The site on this target, an AMP-binding enzyme from Enterobacterales, poses a problem of mixed chemistry. A helical stretch interleaves hydrophobic side chains with charged and polar ones, and beside it lie prolines, exposed backbone and a glutamate. A binder has to cover the greasy parts without stranding the charges. The binder here was a nanobody, and all structures and binding changes were computed, with none measured in the lab.

Target: MQIAKIYSLELENILSTYRGVREVAVIPTPSPVYGEEPVAFIVPDGQHHLTSEEILDWLKVKIARFKLPARIIFTRALPRTHNGKVSKQQLKTRLAESIITLSTEDKK

Starting nanobody: QVQLVESGGGLVQAGGSLRLSCAASGFISNVIMEAWYRQAPGKEREWVAAILASNDRTKYADSVKGRFTISRDNAKNTVYLQMNSLKPEDTAVYYCYVLAEPNYWGQGTQVTVSA

Folding the sequences together gives this model.
């Protein structure tokens, strides 16, 4: 658990420096290889075109391959608790529901 | 601190059945999903089955569909994996997983299916 939490903070700190990223939250999800893998939710600032490919290419020179986010999801806003902090619980819920309802034929 | 404890593993002949249980040693708030994973010798850990806490919808890996059933007993705070028509390739350590804050893994229970 601590390793997954440490990687989430490291990724958030690094991703927050990418031009065009307003907010970022990283949550751990189950992984077939590492026990857990990071998923990044990014709120763009609206001034730059952002793609997952460009951000991942930029990250590859900064961190080890196994720490790379398995998935980057762009969103308009991050969910928050009543005290204004980002709700990772709601993000985990969003991912779990997506995983269970999806049929996984996503490539030829 | 809360621990997940699996039980019900063992040695069984092919075609047989086992029921795995996973109980938490204490309270886990805001559980989102429970799941079972397994790891065979020399292989990666793989997802087997999952159940959403919110609506009890389930999903299974193709290799176990029709043979395994995940279920939850909310009164007992226990998650089960009913494994029927077992095959030697089901031999693995089976792990319980709870998606919450933080996430939890069990220590695993061995299932061995002999030909």
């Amino acid at each position: 658990m601590q390793i997954a939490k440490i990687y989430s903070l490291e990724l958030e700190n690094i991703l927050s420096t990418y031009r065009g990223v307003r907010e970022v939250a990283v949550i751990p999800t189950p992984s077939p290889v590492y026990g857990e893998e990071p998923v990044a939710f990014i709120v763009p600032d609206g001034q730059h075109h952002l793609t997952s490919e460009e951000i991942l290419d930029w990250l590859k020179v900064k961190i080890a391959r196994f720490k790379l986010p398995a998935r980057i999801i762009f969103t308009r806003a991050l969910p928050r608790t009543h005290n204004g902090k980002v709700s990772k619980q709601q993000l985990k819920t969003r991912l779990a529901e997506s995983i269970i309802t999806l049929s996984t034929e996503d490539k030829k | 601190q809360v621990q997940l404890v699996e039980s019900g593993g063992g040695l069984v002949q092919a075609g047989g059945s086992l029921r795995l249980s996973c109980a938490a040693s204490g309270f886990i708030s805001n559980v989102i999903m429970e799941a079972w994973y397994r790891q065979a010798p020399g292989k990666e850990r793989e997802w087997v089955a999952a159940i959403l806490a919110s609506n009890d919808r389930t999903k299974y890996a193709d290799s176990v569909k029709g043979r395994f059933t995940i279920s939850r007993d909310n009164a007992k705070n226990t998650v089960y994996l009913q494994m029927n028509s077992l095959k030697p390739e089901d031999t693995a350590v089976y792990y319980c997983y709870v998606l919450a804050e933080p996430n939890y893994w069990g220590q695993g229970t061995q299932v061995t299916v002999s030909a």

Numbering is sequential along each chain, not by an antibody scheme. Each mutant carried nanobody substitutions and was compared with the parent, the best design up to that point.

## Mutant 1: Ile32Asn/Pro102Ile

Ile32 in CDR1 lay against the target's Gln89, Lys92 and Thr93, while Pro102 in CDR3 had no steady contact. Predicted affinity was far lower, and no reliable pose emerged. Losing the hydrophobic cover of Ile32 may have mattered, but the substitutions could not be separated.

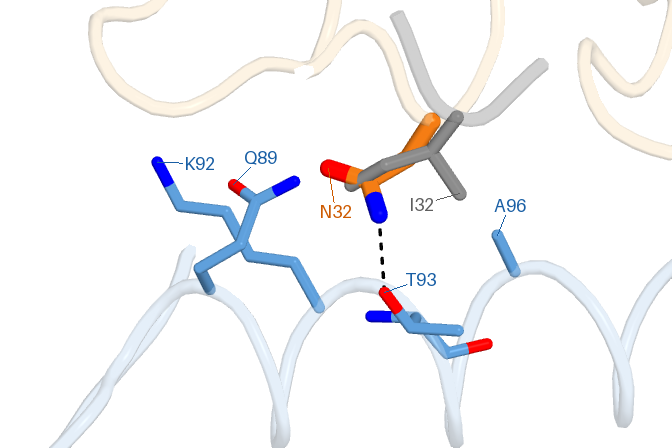
Ile32Asn near target Gln89, Lys92, Thr93 and Ala96, with the old side chain gray, the new one orange and target residues blue. Only one of the repeated predictions is pictured each time, with dashes for its possible hydrogen bonds; the discussion ignores those that don't recur across predictions.

## Mutant 2: Leu52Lys/Ser54Ile

In CDR2, Leu52 covered the target's Ala96, Glu97 and Ile100, and Ser54 grazed that glutamate. The pair was predicted to be severely damaging, leaving the binding mode uncertain. A lysine might suit the glutamate but probably made a poor neighbor for the nonpolar residues; Ile54 could also have contributed.

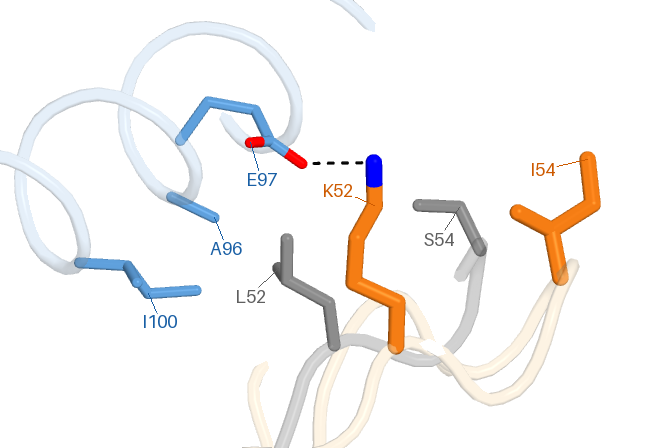
Leu52Lys/Ser54Ile beside target Ala96, Glu97 and Ile100.

## Mutant 3: Ile51Leu

Ile51 in CDR2 made no consistent contact with the target. The substitution was predicted to be tolerated, without a gain, so the parent stayed. Leucine also remained off the interface, which probably explained the indifference.

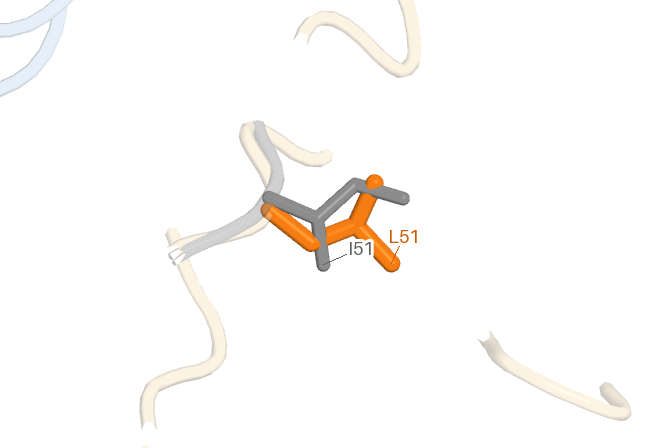
Ile51Leu, with no target residue near enough to draw.

## Mutant 4: Ile32His

This changed only the isoleucine resting on the target's Gln89, Lys92 and Thr93. It was expected to hurt badly, and the complex could not be modelled with confidence. A flat, polar ring presumably fitted this spot less well than a branched hydrocarbon.

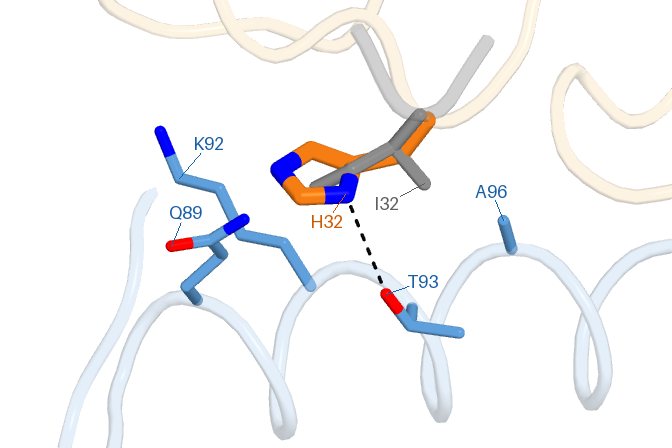
Ile32His facing target Gln89, Lys92, Thr93 and Ala96.

## Mutant 5: Ile51Ser/Glu101Arg

Ile51 was outside the interface, whereas Glu101 in CDR3 formed a salt bridge with the target's Lys92. The mutant was a poorer predicted binder, with no dependable pose. Arginine could have turned attraction into repulsion, and serine could have loosened the nanobody's own packing.

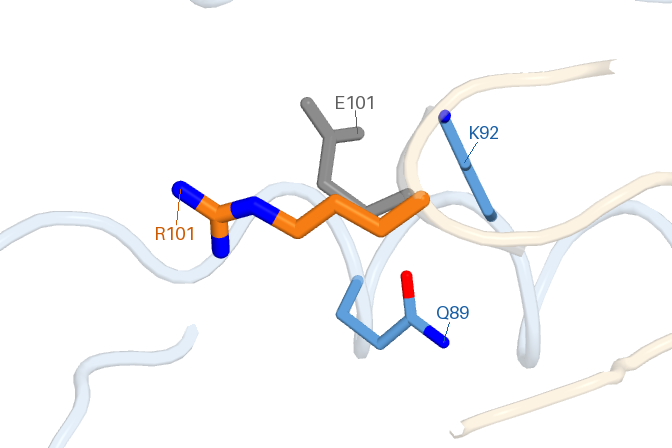
Glu101Arg near target Gln89 and Lys92.

## Mutant 6: Asn30Gln/Tyr97Val

Asn30 in CDR1 touched the target's Gln89 and hydrogen-bonded to it through its backbone. Tyr97 in CDR3 met the target's Pro30 and hydrogen-bonded to Glu36. Predicted affinity was about unchanged, and the parent was retained. Gln30 preserved both interactions, while Val97 only brushed the proline, suggesting that the tyrosine's hydrogen bond was dispensable here.

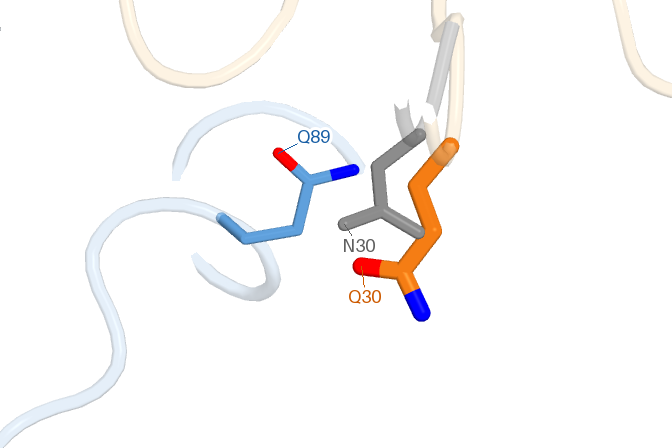
Asn30Gln beside target Gln89.

## Mutant 7: Leu99Phe

Leu99 in CDR3 leaned on the target's Lys92. The substitution was expected to enhance affinity, and this mutant became the parent. Phenylalanine kept that contact and reached the target's Pro30 and Ala96, so the larger ring probably filled space between loop-side and helical surfaces. Framework Tyr37 also traded its contact with that proline for a hydrogen bond to the backbone of target Gly35.

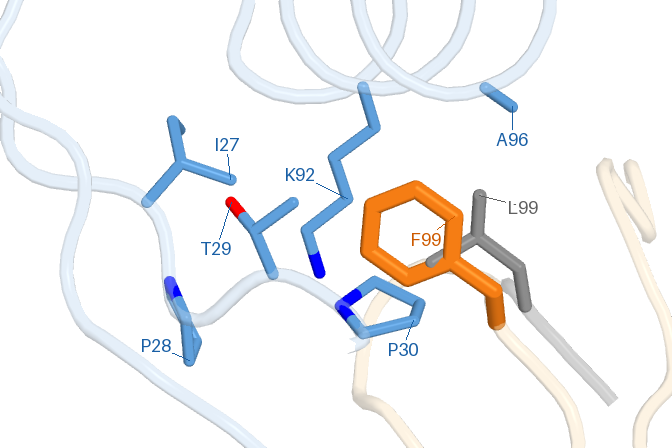
Leu99Phe among target Ile27, Pro28, Thr29, Pro30, Lys92 and Ala96.

## Mutant 8: Leu52Ile/Phe99Trp

Leu52 spanned the target's Ala96, Glu97 and Ile100, and Phe99 sat among its Pro30, Lys92 and Ala96. The result was a much poorer predicted binder. Trp99 added contacts with target Thr29, Leu95 and Ile99 and a hydrogen bond to the Pro28 backbone, but Ile52 held only Ile100. The nanobody's Ile32, Met33 and Asn103 also lost contacts, perhaps because the bulky indole displaced them, though either substitution could have been responsible.

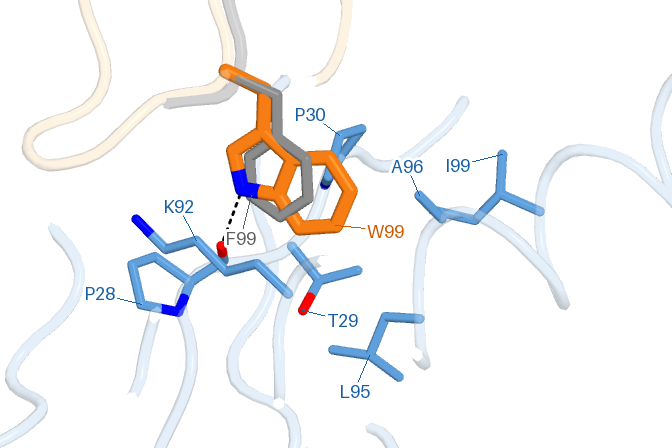
Phe99Trp among target Pro28, Thr29, Pro30, Lys92, Leu95, Ala96 and Ile99.

## Mutant 9: Asn30Asp/Asn103Asp

Asn30 contacted the target's Gln89, and Asn103 in CDR3 hydrogen-bonded to the target's Glu36, Lys92 and Pro28 backbone. Together the substitutions were expected to reduce affinity sharply. Asp30 kept only its backbone bond, while Asp103 lost the hydrogen bonds and put a negative charge near Glu36. Repulsion was a plausible cause, as the nanobody's Tyr97 and Trp105 also stopped packing against that glutamate.

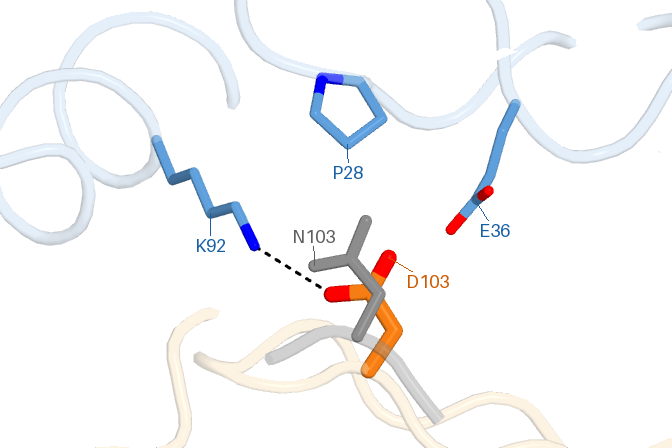
Asn103Asp near target Pro28, Glu36 and Lys92.

## Mutant 10: Leu52Trp/Ala100Pro

Leu52 lay on the target helix at Ala96, Glu97 and Ile100, and the backbone of Ala100 in CDR3 hydrogen-bonded to target Lys92. Predicted affinity fell steeply, and no trustworthy pose was found. Tryptophan may have crowded the helix, or proline may have distorted the loop.

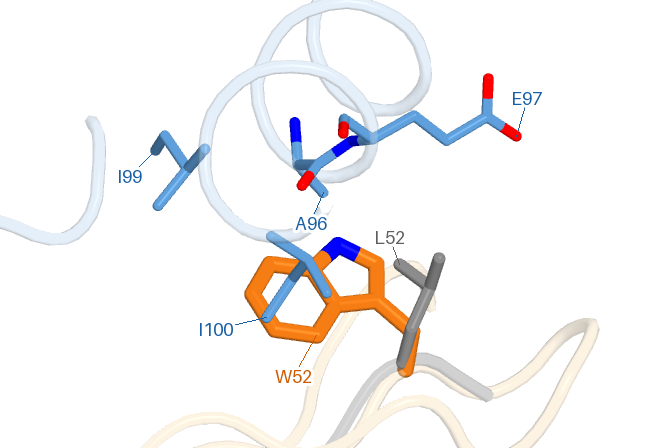
Leu52Trp, laid onto the parent's pose, beside target Ala96, Glu97, Ile99 and Ile100.

## Mutant 11: Lys59Asn/Phe99Glu

Lys59 in CDR2 touched the target's Ile100 and Ser103, while Phe99 bridged its Pro30, Lys92 and Ala96. This combination was predicted to be highly damaging, and the nanobody's placement became uncertain. A carboxylate in the ring's largely nonpolar space was the likelier problem, although it was not tested alone.

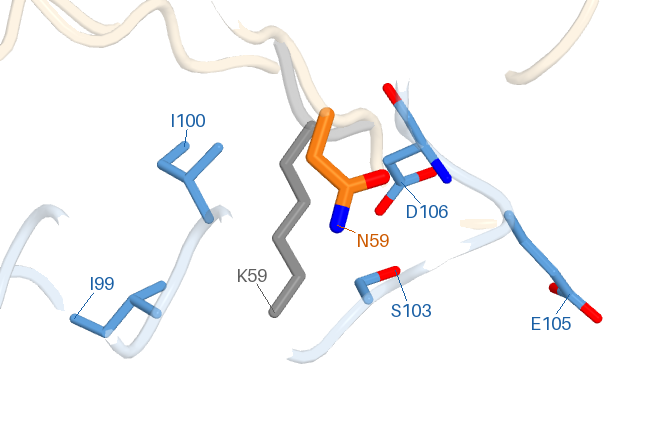
Lys59Asn, laid onto the parent's pose, near target Ile99, Ile100, Ser103, Glu105 and Asp106.

## Mutant 12: Tyr97Ile

Tyr97 rested against the target's Pro30 and Glu36, hydrogen-bonding to the latter. The change was expected to hurt considerably. Isoleucine kept only the proline contact, and nanobody Tyr37 gained contacts with target Pro30, Ser31 and Pro32. Since valine had been tolerated in mutant 6, albeit in another background, the lost hydrogen bond did not readily explain so large a drop.

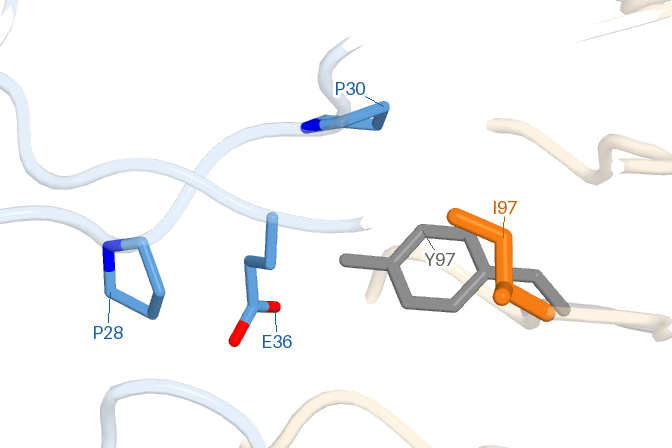
Tyr97Ile beside target Pro28, Pro30 and Glu36.

## Mutant 13: Leu52Phe/Tyr97Gly

Leu52 contacted the target's Ala96, Glu97 and Ile100, and Tyr97 its Pro30 and Glu36. Predicted affinity was much lower, with no convincing complex. Added bulk against the helix, a gap beside the proline, or both might have been responsible.

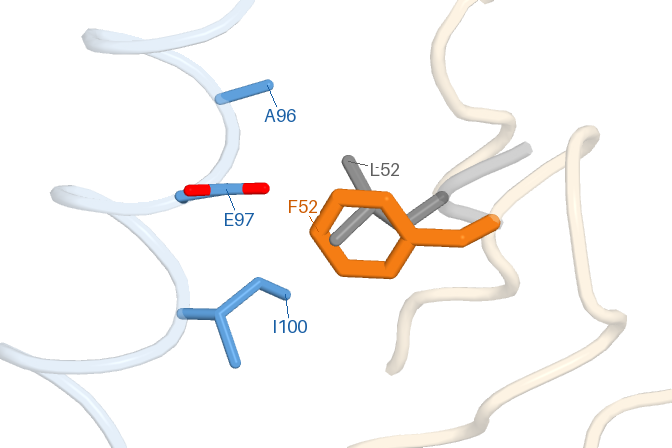
Leu52Phe near target Ala96, Glu97 and Ile100.

## Mutant 14: Ile32Gln

Ile32 still sat against the target's Gln89, Lys92 and Thr93. Glutamine was expected to reduce affinity. It kept the lysine and threonine contacts and hydrogen-bonded to Thr93, but left Gln89, to which nanobody Asn30 lost its backbone bond while gaining another hydrogen bond. The new polar interactions apparently did not compensate for isoleucine's fit.

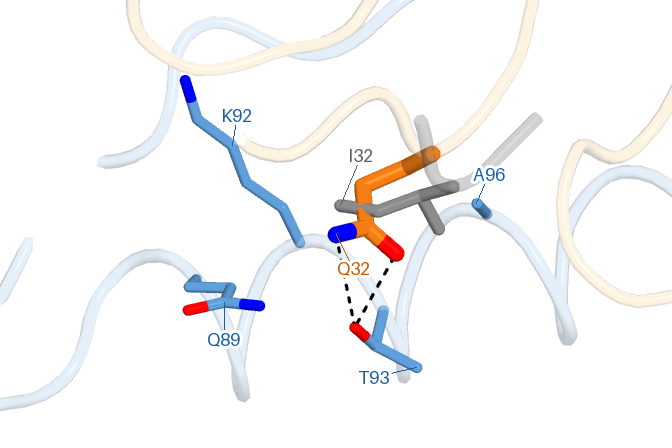
Ile32Gln facing target Gln89, Lys92, Thr93 and Ala96.

## Mutant 15: Tyr97Gln/Pro102Asp

Tyr97 engaged the target's Pro30 and Glu36, and Pro102 just skimmed its Lys92. The pair was predicted to be advantageous and was carried forward. Gln97 touched only the proline, and Asp102 had no steady partner. The pose shifted, bringing framework Tyr37 and Arg45 onto target Pro32 and giving nanobody Glu101 a backbone hydrogen bond to Lys92, while some other contacts were lost. This reseating may have supplied the gain, which could not be assigned to either substitution.

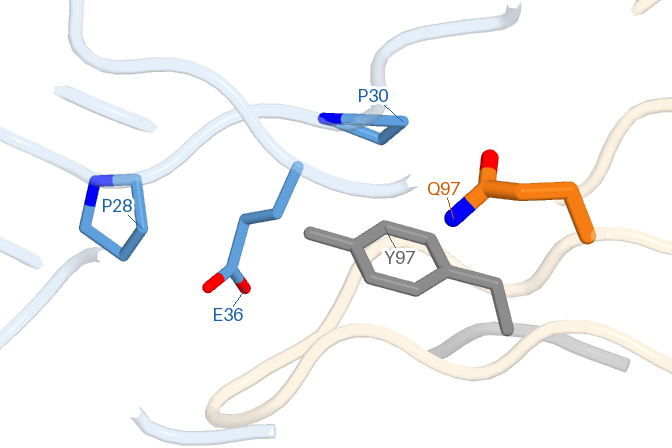
Tyr97Gln beside target Pro28, Pro30 and Glu36.

## Mutant 16: Ile32Leu

In the new parent, Ile32 touched the target's Gln89 and Lys92. The leucine version was a poorer predicted binder. It met only Lys92, and nanobody Asn30 also lost its packing against Gln89. With hydrophobicity conserved, isoleucine's particular branching seemed to matter.

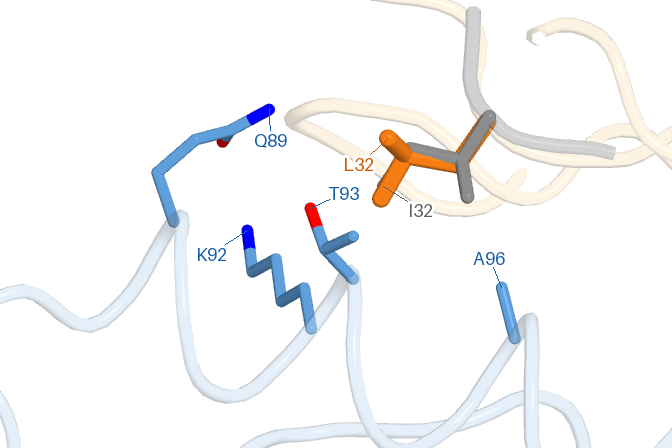
Ile32Leu near target Gln89, Lys92, Thr93 and Ala96.

## Mutant 17: Thr58Ser/Lys59His

In CDR2, Thr58 lightly touched the target's Ile100, while Lys59 lay against Ile100 and Ser103 and hydrogen-bonded to that serine. The substitutions were expected to help, and both were kept. Ser58 had no steady contact and His59 retained only Ile100, but nanobody Met33 and Phe99 reached target Ile99 and Leu95, respectively. Closer hydrophobic packing there may have outweighed losses at nanobody Asn30 and Leu52, though the local contacts offered no clear explanation.

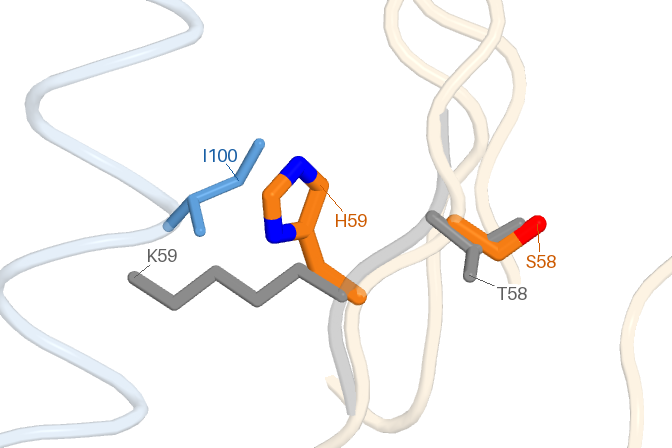
Thr58Ser/Lys59His beside target Ile100, with the old binder laid onto the new pose.

## The resulting design

Mutant 17 was the best overall, carrying Thr58Ser/Lys59His/Tyr97Gln/Leu99Phe/Pro102Asp. Its predicted affinity was far higher than the starting nanobody's, and its interface was modelled with confidence.

Final nanobody: QVQLVESGGGLVQAGGSLRLSCAASGFISNVIMEAWYRQAPGKEREWVAAILASNDRSHYADSVKGRFTISRDNAKNTVYLQMNSLKPEDTAVYYCQVFAEDNYWGQGTQVTVSA

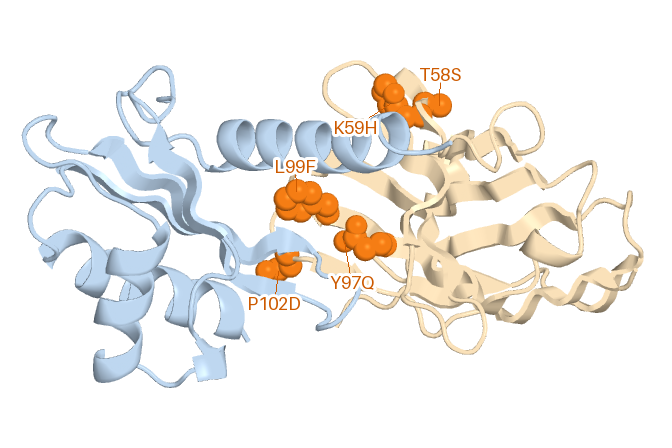
The final complex, with the target pale blue, the nanobody pale orange and side chains differing from the start as orange spheres.

## What the target wants

The predictions favored shaped hydrophobic contact with the target helix. Nanobody Phe99, the only isolated gain, joined target Pro30 to Lys92, Leu95 and Ala96. Ile32 covered target Gln89, Lys92 and Thr93 and outperformed histidine, glutamine and leucine. Met33, Trp47, Leu52 and His59 surrounded target Ile100; every mutant replacing Leu52 was a much poorer predicted binder, although each carried a second substitution.

Polar partners completed the modelled interface. Target Lys92 took hydrogen bonds from the backbone of nanobody Ala100 and Glu101, and a neutral amide at nanobody Asn103 suited target Glu36 and the Pro28 backbone. Nanobody Gln97 met target Pro30, while Tyr37, Arg45 and Trp105 gathered around target Pro32.

The predictions argued against isoleucine at nanobody position 97 and, on evidence from paired substitutions, against acids at 99 or 103, tryptophan at 99, proline at 100 and arginine at 101. Extra contacts or hydrogen bonds alone did not guarantee higher predicted affinity.